Shaping an antibody against an ArsR family regulator

The starting design is an antibody Fv that sits across a largely helical face of an ArsR family transcriptional regulator from Candidatus Verstraetearchaeota. All structures and binding effects here are computed rather than measured, and may be mistaken.

Target sequence: MDDKEFSNVAPLDLVILDLLRKKDGSLKDNELFEMLKTMIKDISYSKLNKALMKLELRGKINVSSLKKERLITLKSKEA

Starting design: VH: QVQLQQSAAELARPGASVKMSCKASGYTFTYYDMHWVKQRPGQGLEWIGYIEIEDGNTEYNQNFKDKTTLTADKSSSTAYMQLNSLTSEDSAVYYCARDRFAVPFSYWGQGTLVTVSA VL: DIVLTQSPASLAVSLGQRATISCRASESVSDDGINLLNWFQQTPGQPPKLLIYGGSRLASGVPARFSGSGSGTDFSLNIHPMEEDDTAMYFCQQSLSSPYTFGGGTKLEIK

Binder residues carry H: or L: for the heavy or light chain, and unprefixed residues belong to the target. Numbering runs sequentially along each chain, not by an antibody scheme.

The heavy chain lies against Y45 and S46, with its third loop reaching L52, M53 and V63. The light chain covers L57 and pairs two aspartates with K54 and R58. Each variant is made from, and compared with, the best design so far.

H:F101 rests against L52, V63 and R70, while H:G26 grazes K68 and L:G54 grazes L57. Is predicted binding worse or better with H:G26K/H:F101S/L:G54N? Worse, so the starting design stays. The variant cannot be placed reliably on the target. Lost packing or the replacement of flexible glycines could be responsible.

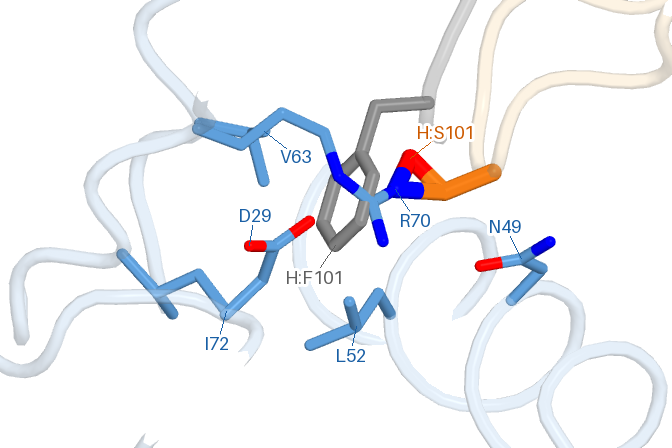
H:F101S near L52, V63 and R70, with the old side chain gray, the new one orange and target residues blue. In every panel, a dashed line is a polar contact in that particular model; the text counts only contacts that most of the models share.

H:Y32 only brushes N49 and R70. What happens to predicted affinity when H:Y32R is introduced? It falls, and the mutation is dropped. No dependable structure shows why, though a positive charge beside R70 may be unwelcome.

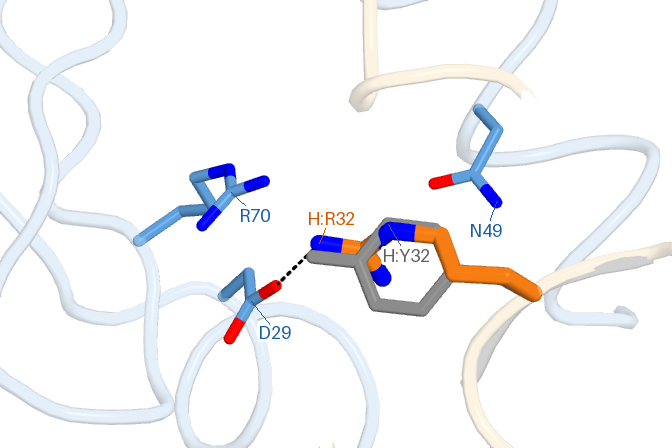
H:Y32R with D29, N49 and R70.

H:Y27 skims K68, while H:Y31 lies against D29 and Y45 and hydrogen-bonds through its backbone to N49. With H:Y27Q/H:Y31R, would the binder be expected to hold on more firmly? Yes, more firmly, and both mutations are carried forward. H:R31 keeps the Y45 packing and the N49 bond, adding a salt bridge to D29 and a hydrogen bond to Y45. H:Q27 makes no lasting contact. Arginine's charge plausibly suits this acidic spot, but neither mutation is tested alone.

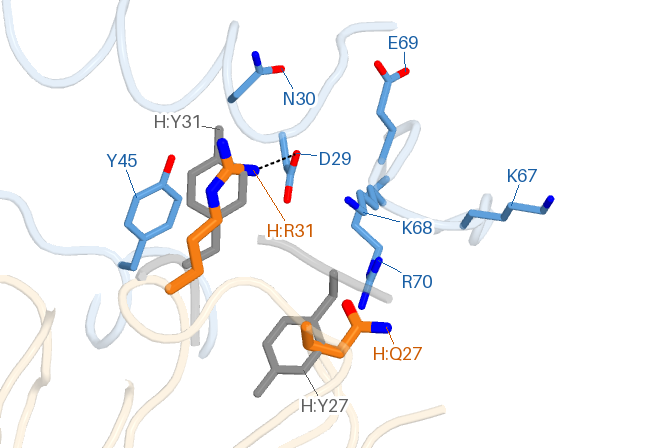
H:Y27Q/H:Y31R with D29, Y45 and K68.

H:R31 now pairs with D29, H:D33 hydrogen-bonds to S46, and L:D31 forms salt bridges with K54 and R58. Is modelled binding worse or better with H:R31Y/H:D33E/L:D31T? Far worse, and nothing is kept. The variant's placement is uncertain, but giving up charge pairs on both chains is a possible cause.

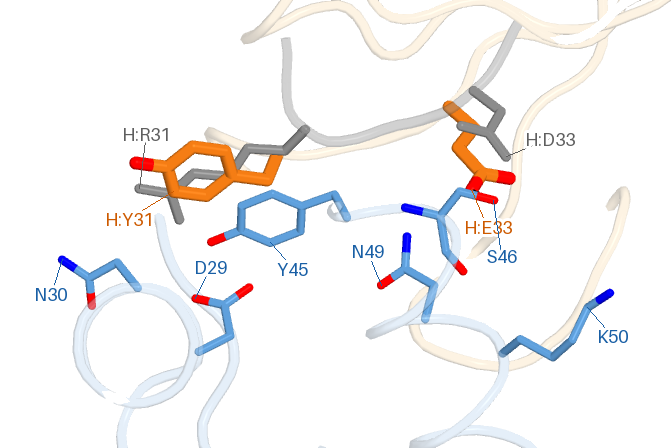
H:R31Y/H:D33E with D29, Y45 and S46.

L:I34 nestles against K54, L57 and R58. What happens to computed affinity with L:I34V? It holds about steady, and isoleucine stays. The smaller valine loses K54 but still reaches L57 and R58, which appears to be enough here.

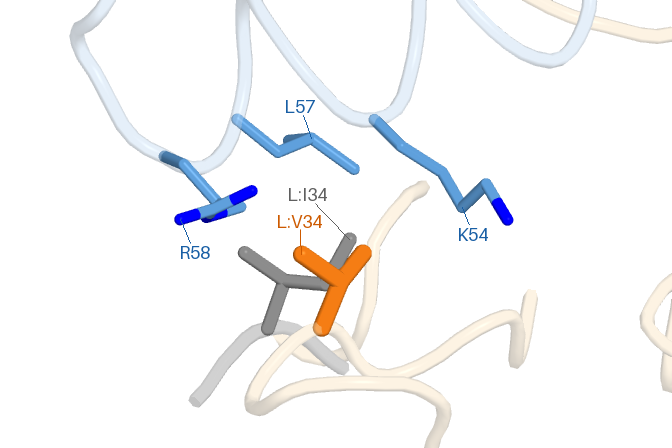
L:I34V with K54, L57 and R58.

L:R57 leans on L57 and, in the current model, hydrogen-bonds to the backbone of E56. Would L:R57K give a firmer predicted hold? No, about as firm as before, so it is not adopted. Lysine keeps the packing without the hydrogen bond, suggesting that this bond contributes little.

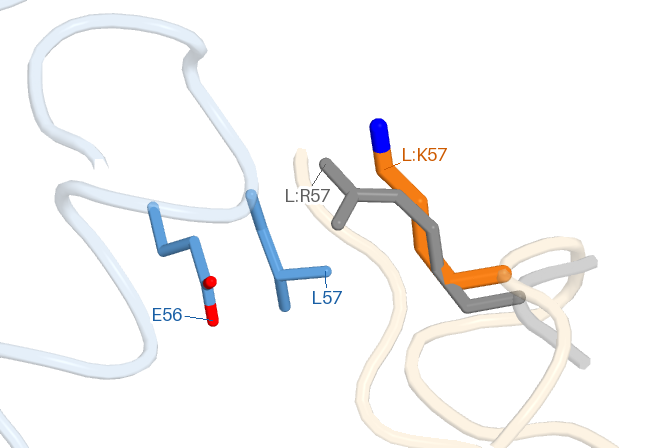
L:R57K with E56 and L57.

H:R31 still engages D29 and Y45, H:D33 bonds to S46, and H:F105 has no consistent target contact. Is predicted binding worse or better with H:R31Y/H:D33N/H:F105L? Worse, and the variant is set aside without a trustworthy pose. Losing the arginine's salt bridge may again matter, though the other mutations could share the blame.

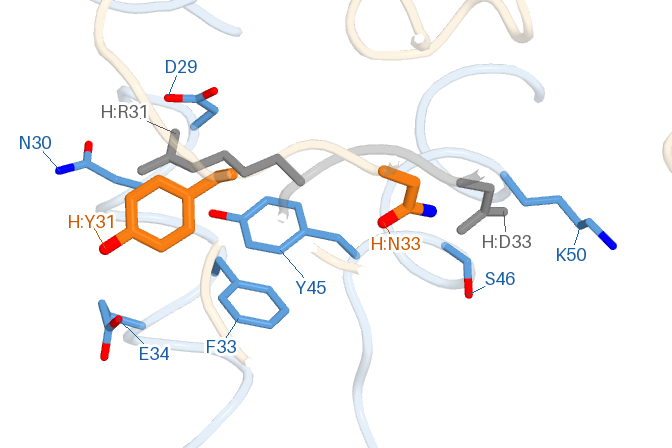
H:R31Y/H:D33N with D29, Y45 and S46.

H:D33 bonds to S46, H:F101 presses on L52, V63 and R70, and L:D31 pairs with K54 and R58. What happens to predicted affinity when H:D33L/H:F101N/L:D31W is introduced? It rises, making this the best design so far.

The binder shifts on the target. H:L33 packs against Y45 and S46, and L:W31 lies along K50 and K54. H:N101 hydrogen-bonds to the backbones of V63 and S65, to the S65 side chain and, through its own backbone, to R70. Meanwhile, H:R31 loses its salt bridge to D29. An amide suits a strand's exposed backbone, and a broad ring can cover the hydrocarbon stems of lysines. Either may help, but their effects cannot be separated from the leucine's.

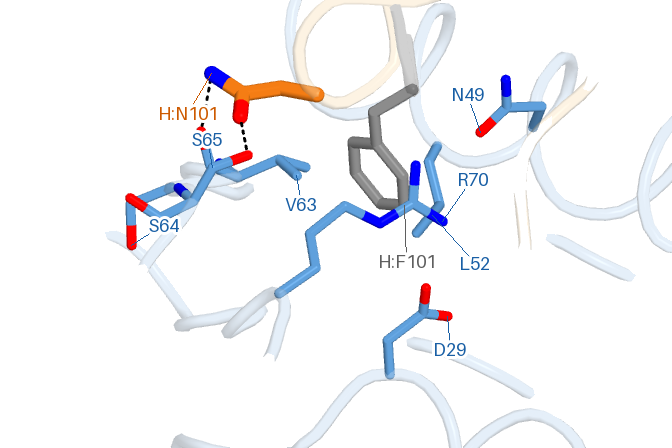
H:F101N with V63, S64, S65 and R70.

In the shifted pose, L:I34 touches K54 and L57. Would the modelled binder hold on more firmly with L:I34L? Yes, and the leucine is kept. It touches only K54, while elsewhere H:Y50 gains contact with S46 and H:A102 with N49. Its different branching may let the interface settle, but the local contacts do not explain the gain.

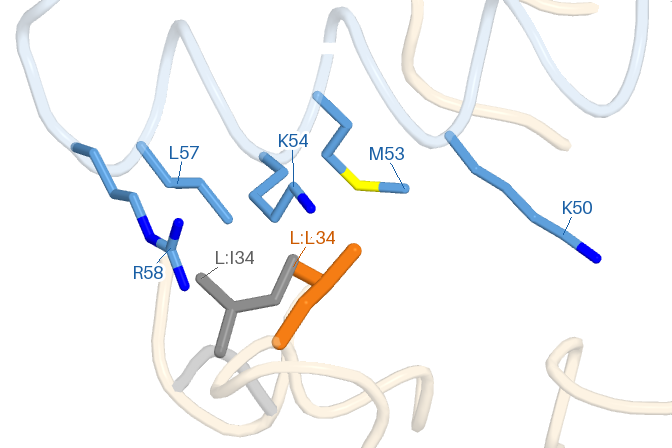
L:I34L with M53, K54 and L57.

H:Y32 just reaches Y45, H:E54 has no stable target contact, and L:R57 rests on L57. Is computed binding worse or better with H:Y32F/H:E54Q/L:R57K? Better, and all three are carried forward. Their own contacts are unchanged, but H:T30 gains hydrogen bonds to N30 and the K68 backbone, H:F29 meets S65, and H:T28 releases K67. The benefit may therefore be indirect, through adjustment of the first heavy-chain loop.

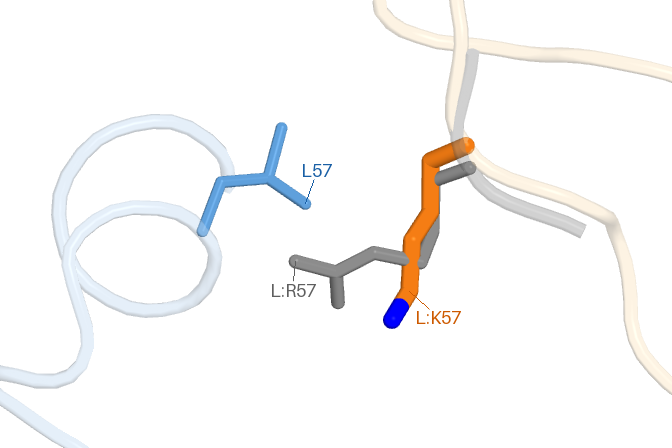
L:R57K beside the target's L57.

H:L33 sits against Y45 and S46. What happens to expected affinity with H:L33F? It falls sharply, so leucine stays. No reliable pose emerges, and one reading is that a rigid ring is too bulky for this space.

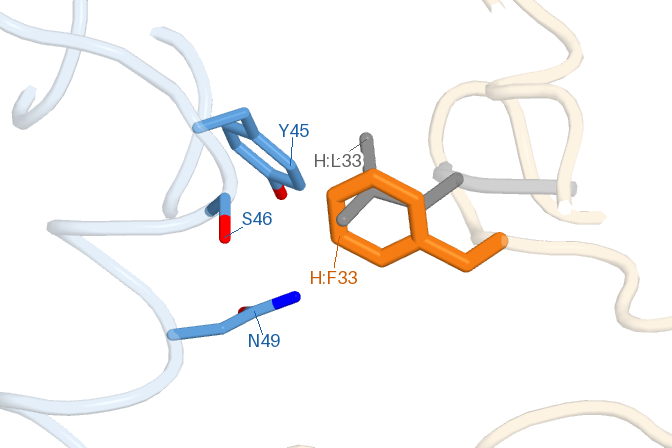
H:L33F with Y45, S46 and N49.

L:S95 hydrogen-bonds to K50 through its backbone. With L:S95Q, would the predicted hold be firmer? Yes, and this becomes the best design so far. The backbone bond persists, while H:D99 loses a hydrogen bond to N49 and H:A102 leaves L52 and M53. These contacts do not account for the improvement.

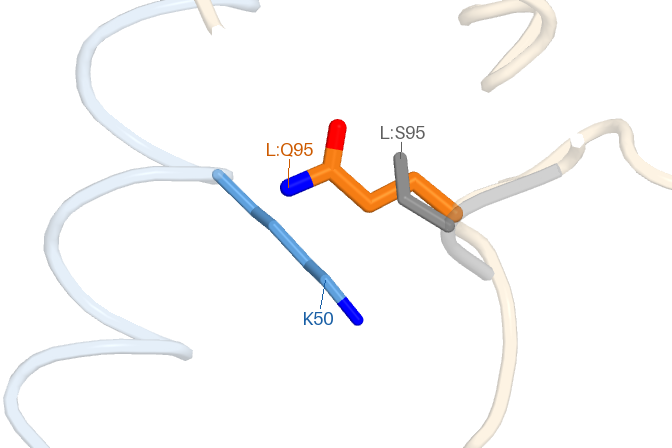
L:S95Q beside K50.

By now H:R31 forms a salt bridge with E34, bonds to N30 and packs against the target's F33 and Y45, close to the like-charged K37. H:E52 touches Y45, and the L:L96 backbone bonds to K50. Is predicted binding worse or better with H:R31Q/H:E52L/L:L96G? Far worse, and the variant is discarded. It has no convincing placement. Loss of the E34 pairing is one candidate cause, and a light-chain loop loosened by glycine is another.

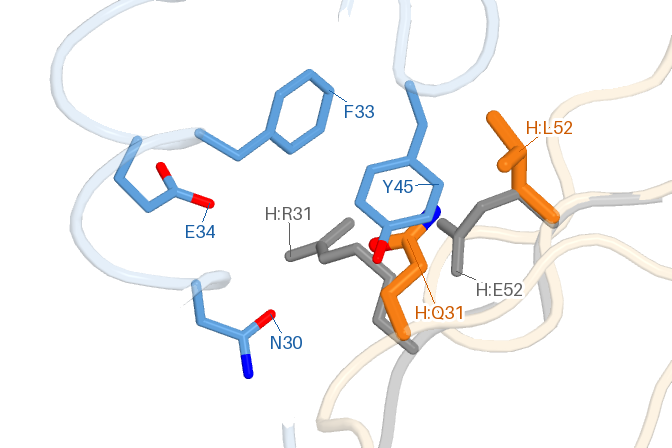
H:R31Q/H:E52L laid onto the earlier design's pose, with the target's N30, F33, E34 and Y45.

L:W31 spans K50 and K54. What happens to modelled affinity when L:W31Y is introduced? It falls steeply, and tryptophan stays. Tyrosine reaches only K54, and across the interface H:F29 loses S65 and K68 while H:T30 loses N30. The larger ring seems to steady the whole pose by covering both lysines.

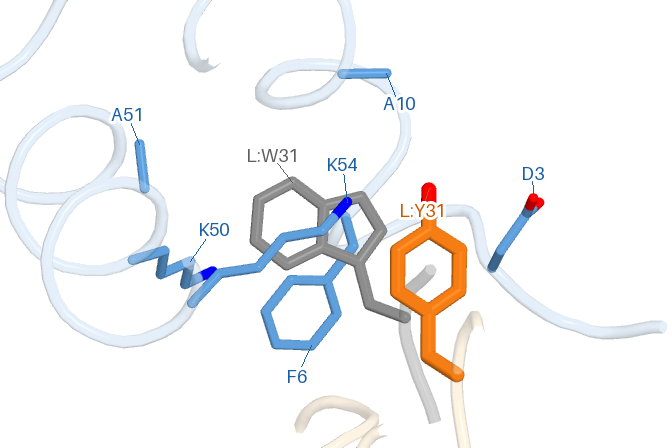
L:W31Y with F6, K50 and K54.

H:L33 contacts Y45 and S46, L:D32 forms salt bridges with K54 and R58 despite the nearby D13, and the L:L96 backbone bonds to K50. Would H:L33S/L:D32Y/L:L96I be expected to hold the target more firmly? No, far less firmly, and it is not kept. H:S33 hardly reaches Y45 and S46, L:Y32 retains only a backbone bond to R58, and L:I96 keeps its bond while adding contact with K4. The lost packing and salt bridges probably outweigh the new contacts.

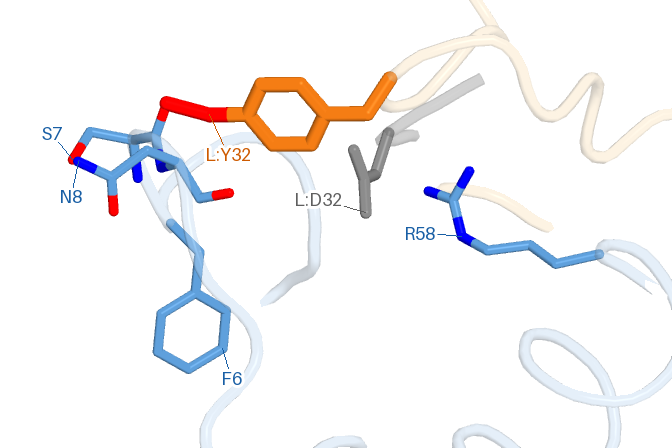
L:D32Y with F6, S7, N8 and R58, the old binder laid onto the new pose.

The best design overall carries H:Y27Q/H:Y31R/H:Y32F/H:D33L/H:E54Q/H:F101N and L:D31W/L:I34L/L:R57K/L:S95Q. It is predicted to bind far better than the starting design, and its interface is modelled with confidence.

Final design: VH: QVQLQQSAAELARPGASVKMSCKASGQTFTRFLMHWVKQRPGQGLEWIGYIEIQDGNTEYNQNFKDKTTLTADKSSSTAYMQLNSLTSEDSAVYYCARDRNAVPFSYWGQGTLVTVSA VL: DIVLTQSPASLAVSLGQRATISCRASESVSWDGLNLLNWFQQTPGQPPKLLIYGGSKLASGVPARFSGSGSGTDFSLNIHPMEEDDTAMYFCQQQLSSPYTFGGGTKLEIK

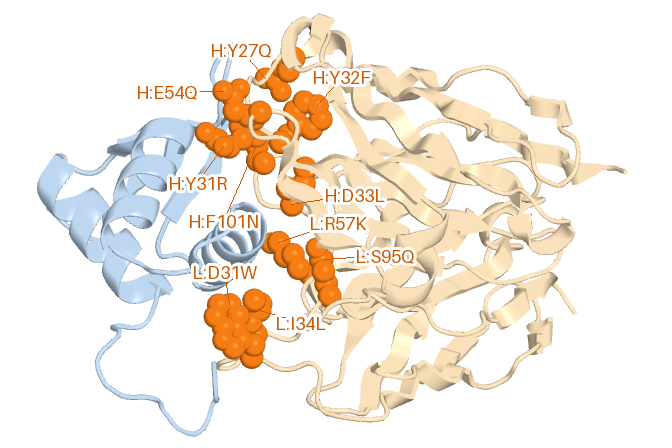
The whole final complex, with the target pale blue, the binder pale orange and side chains that differ from the start as orange spheres.

On the heavy chain, the predictions favor arginine at H:31, beside E34 and Y45, and a medium-sized aliphatic side chain at H:33, against Y45 and S46. They also favor a design with asparagine at H:101, hydrogen-bonding along the strand from V63 to S65. Each arrives alongside other mutations, so its individual share is uncertain. H:F29 and H:T30 extend the interface to the loop around K68.

On the light chain, they favor tryptophan at L:31 across K50 and K54, leucine at L:34 against K54 and, less certainly, an acid at L:32 facing K54 and R58. The backbones of L:95 and L:96 bond to K50, with glutamine preferred to serine at L:95 for reasons the contacts leave open.

The clearest things to avoid, by these predictions, are phenylalanine at H:33, arginine at H:32 and shrinking L:W31 to tyrosine. Removing the charge of H:R31 or L:D32 also looks risky, although that evidence comes only from combined mutations.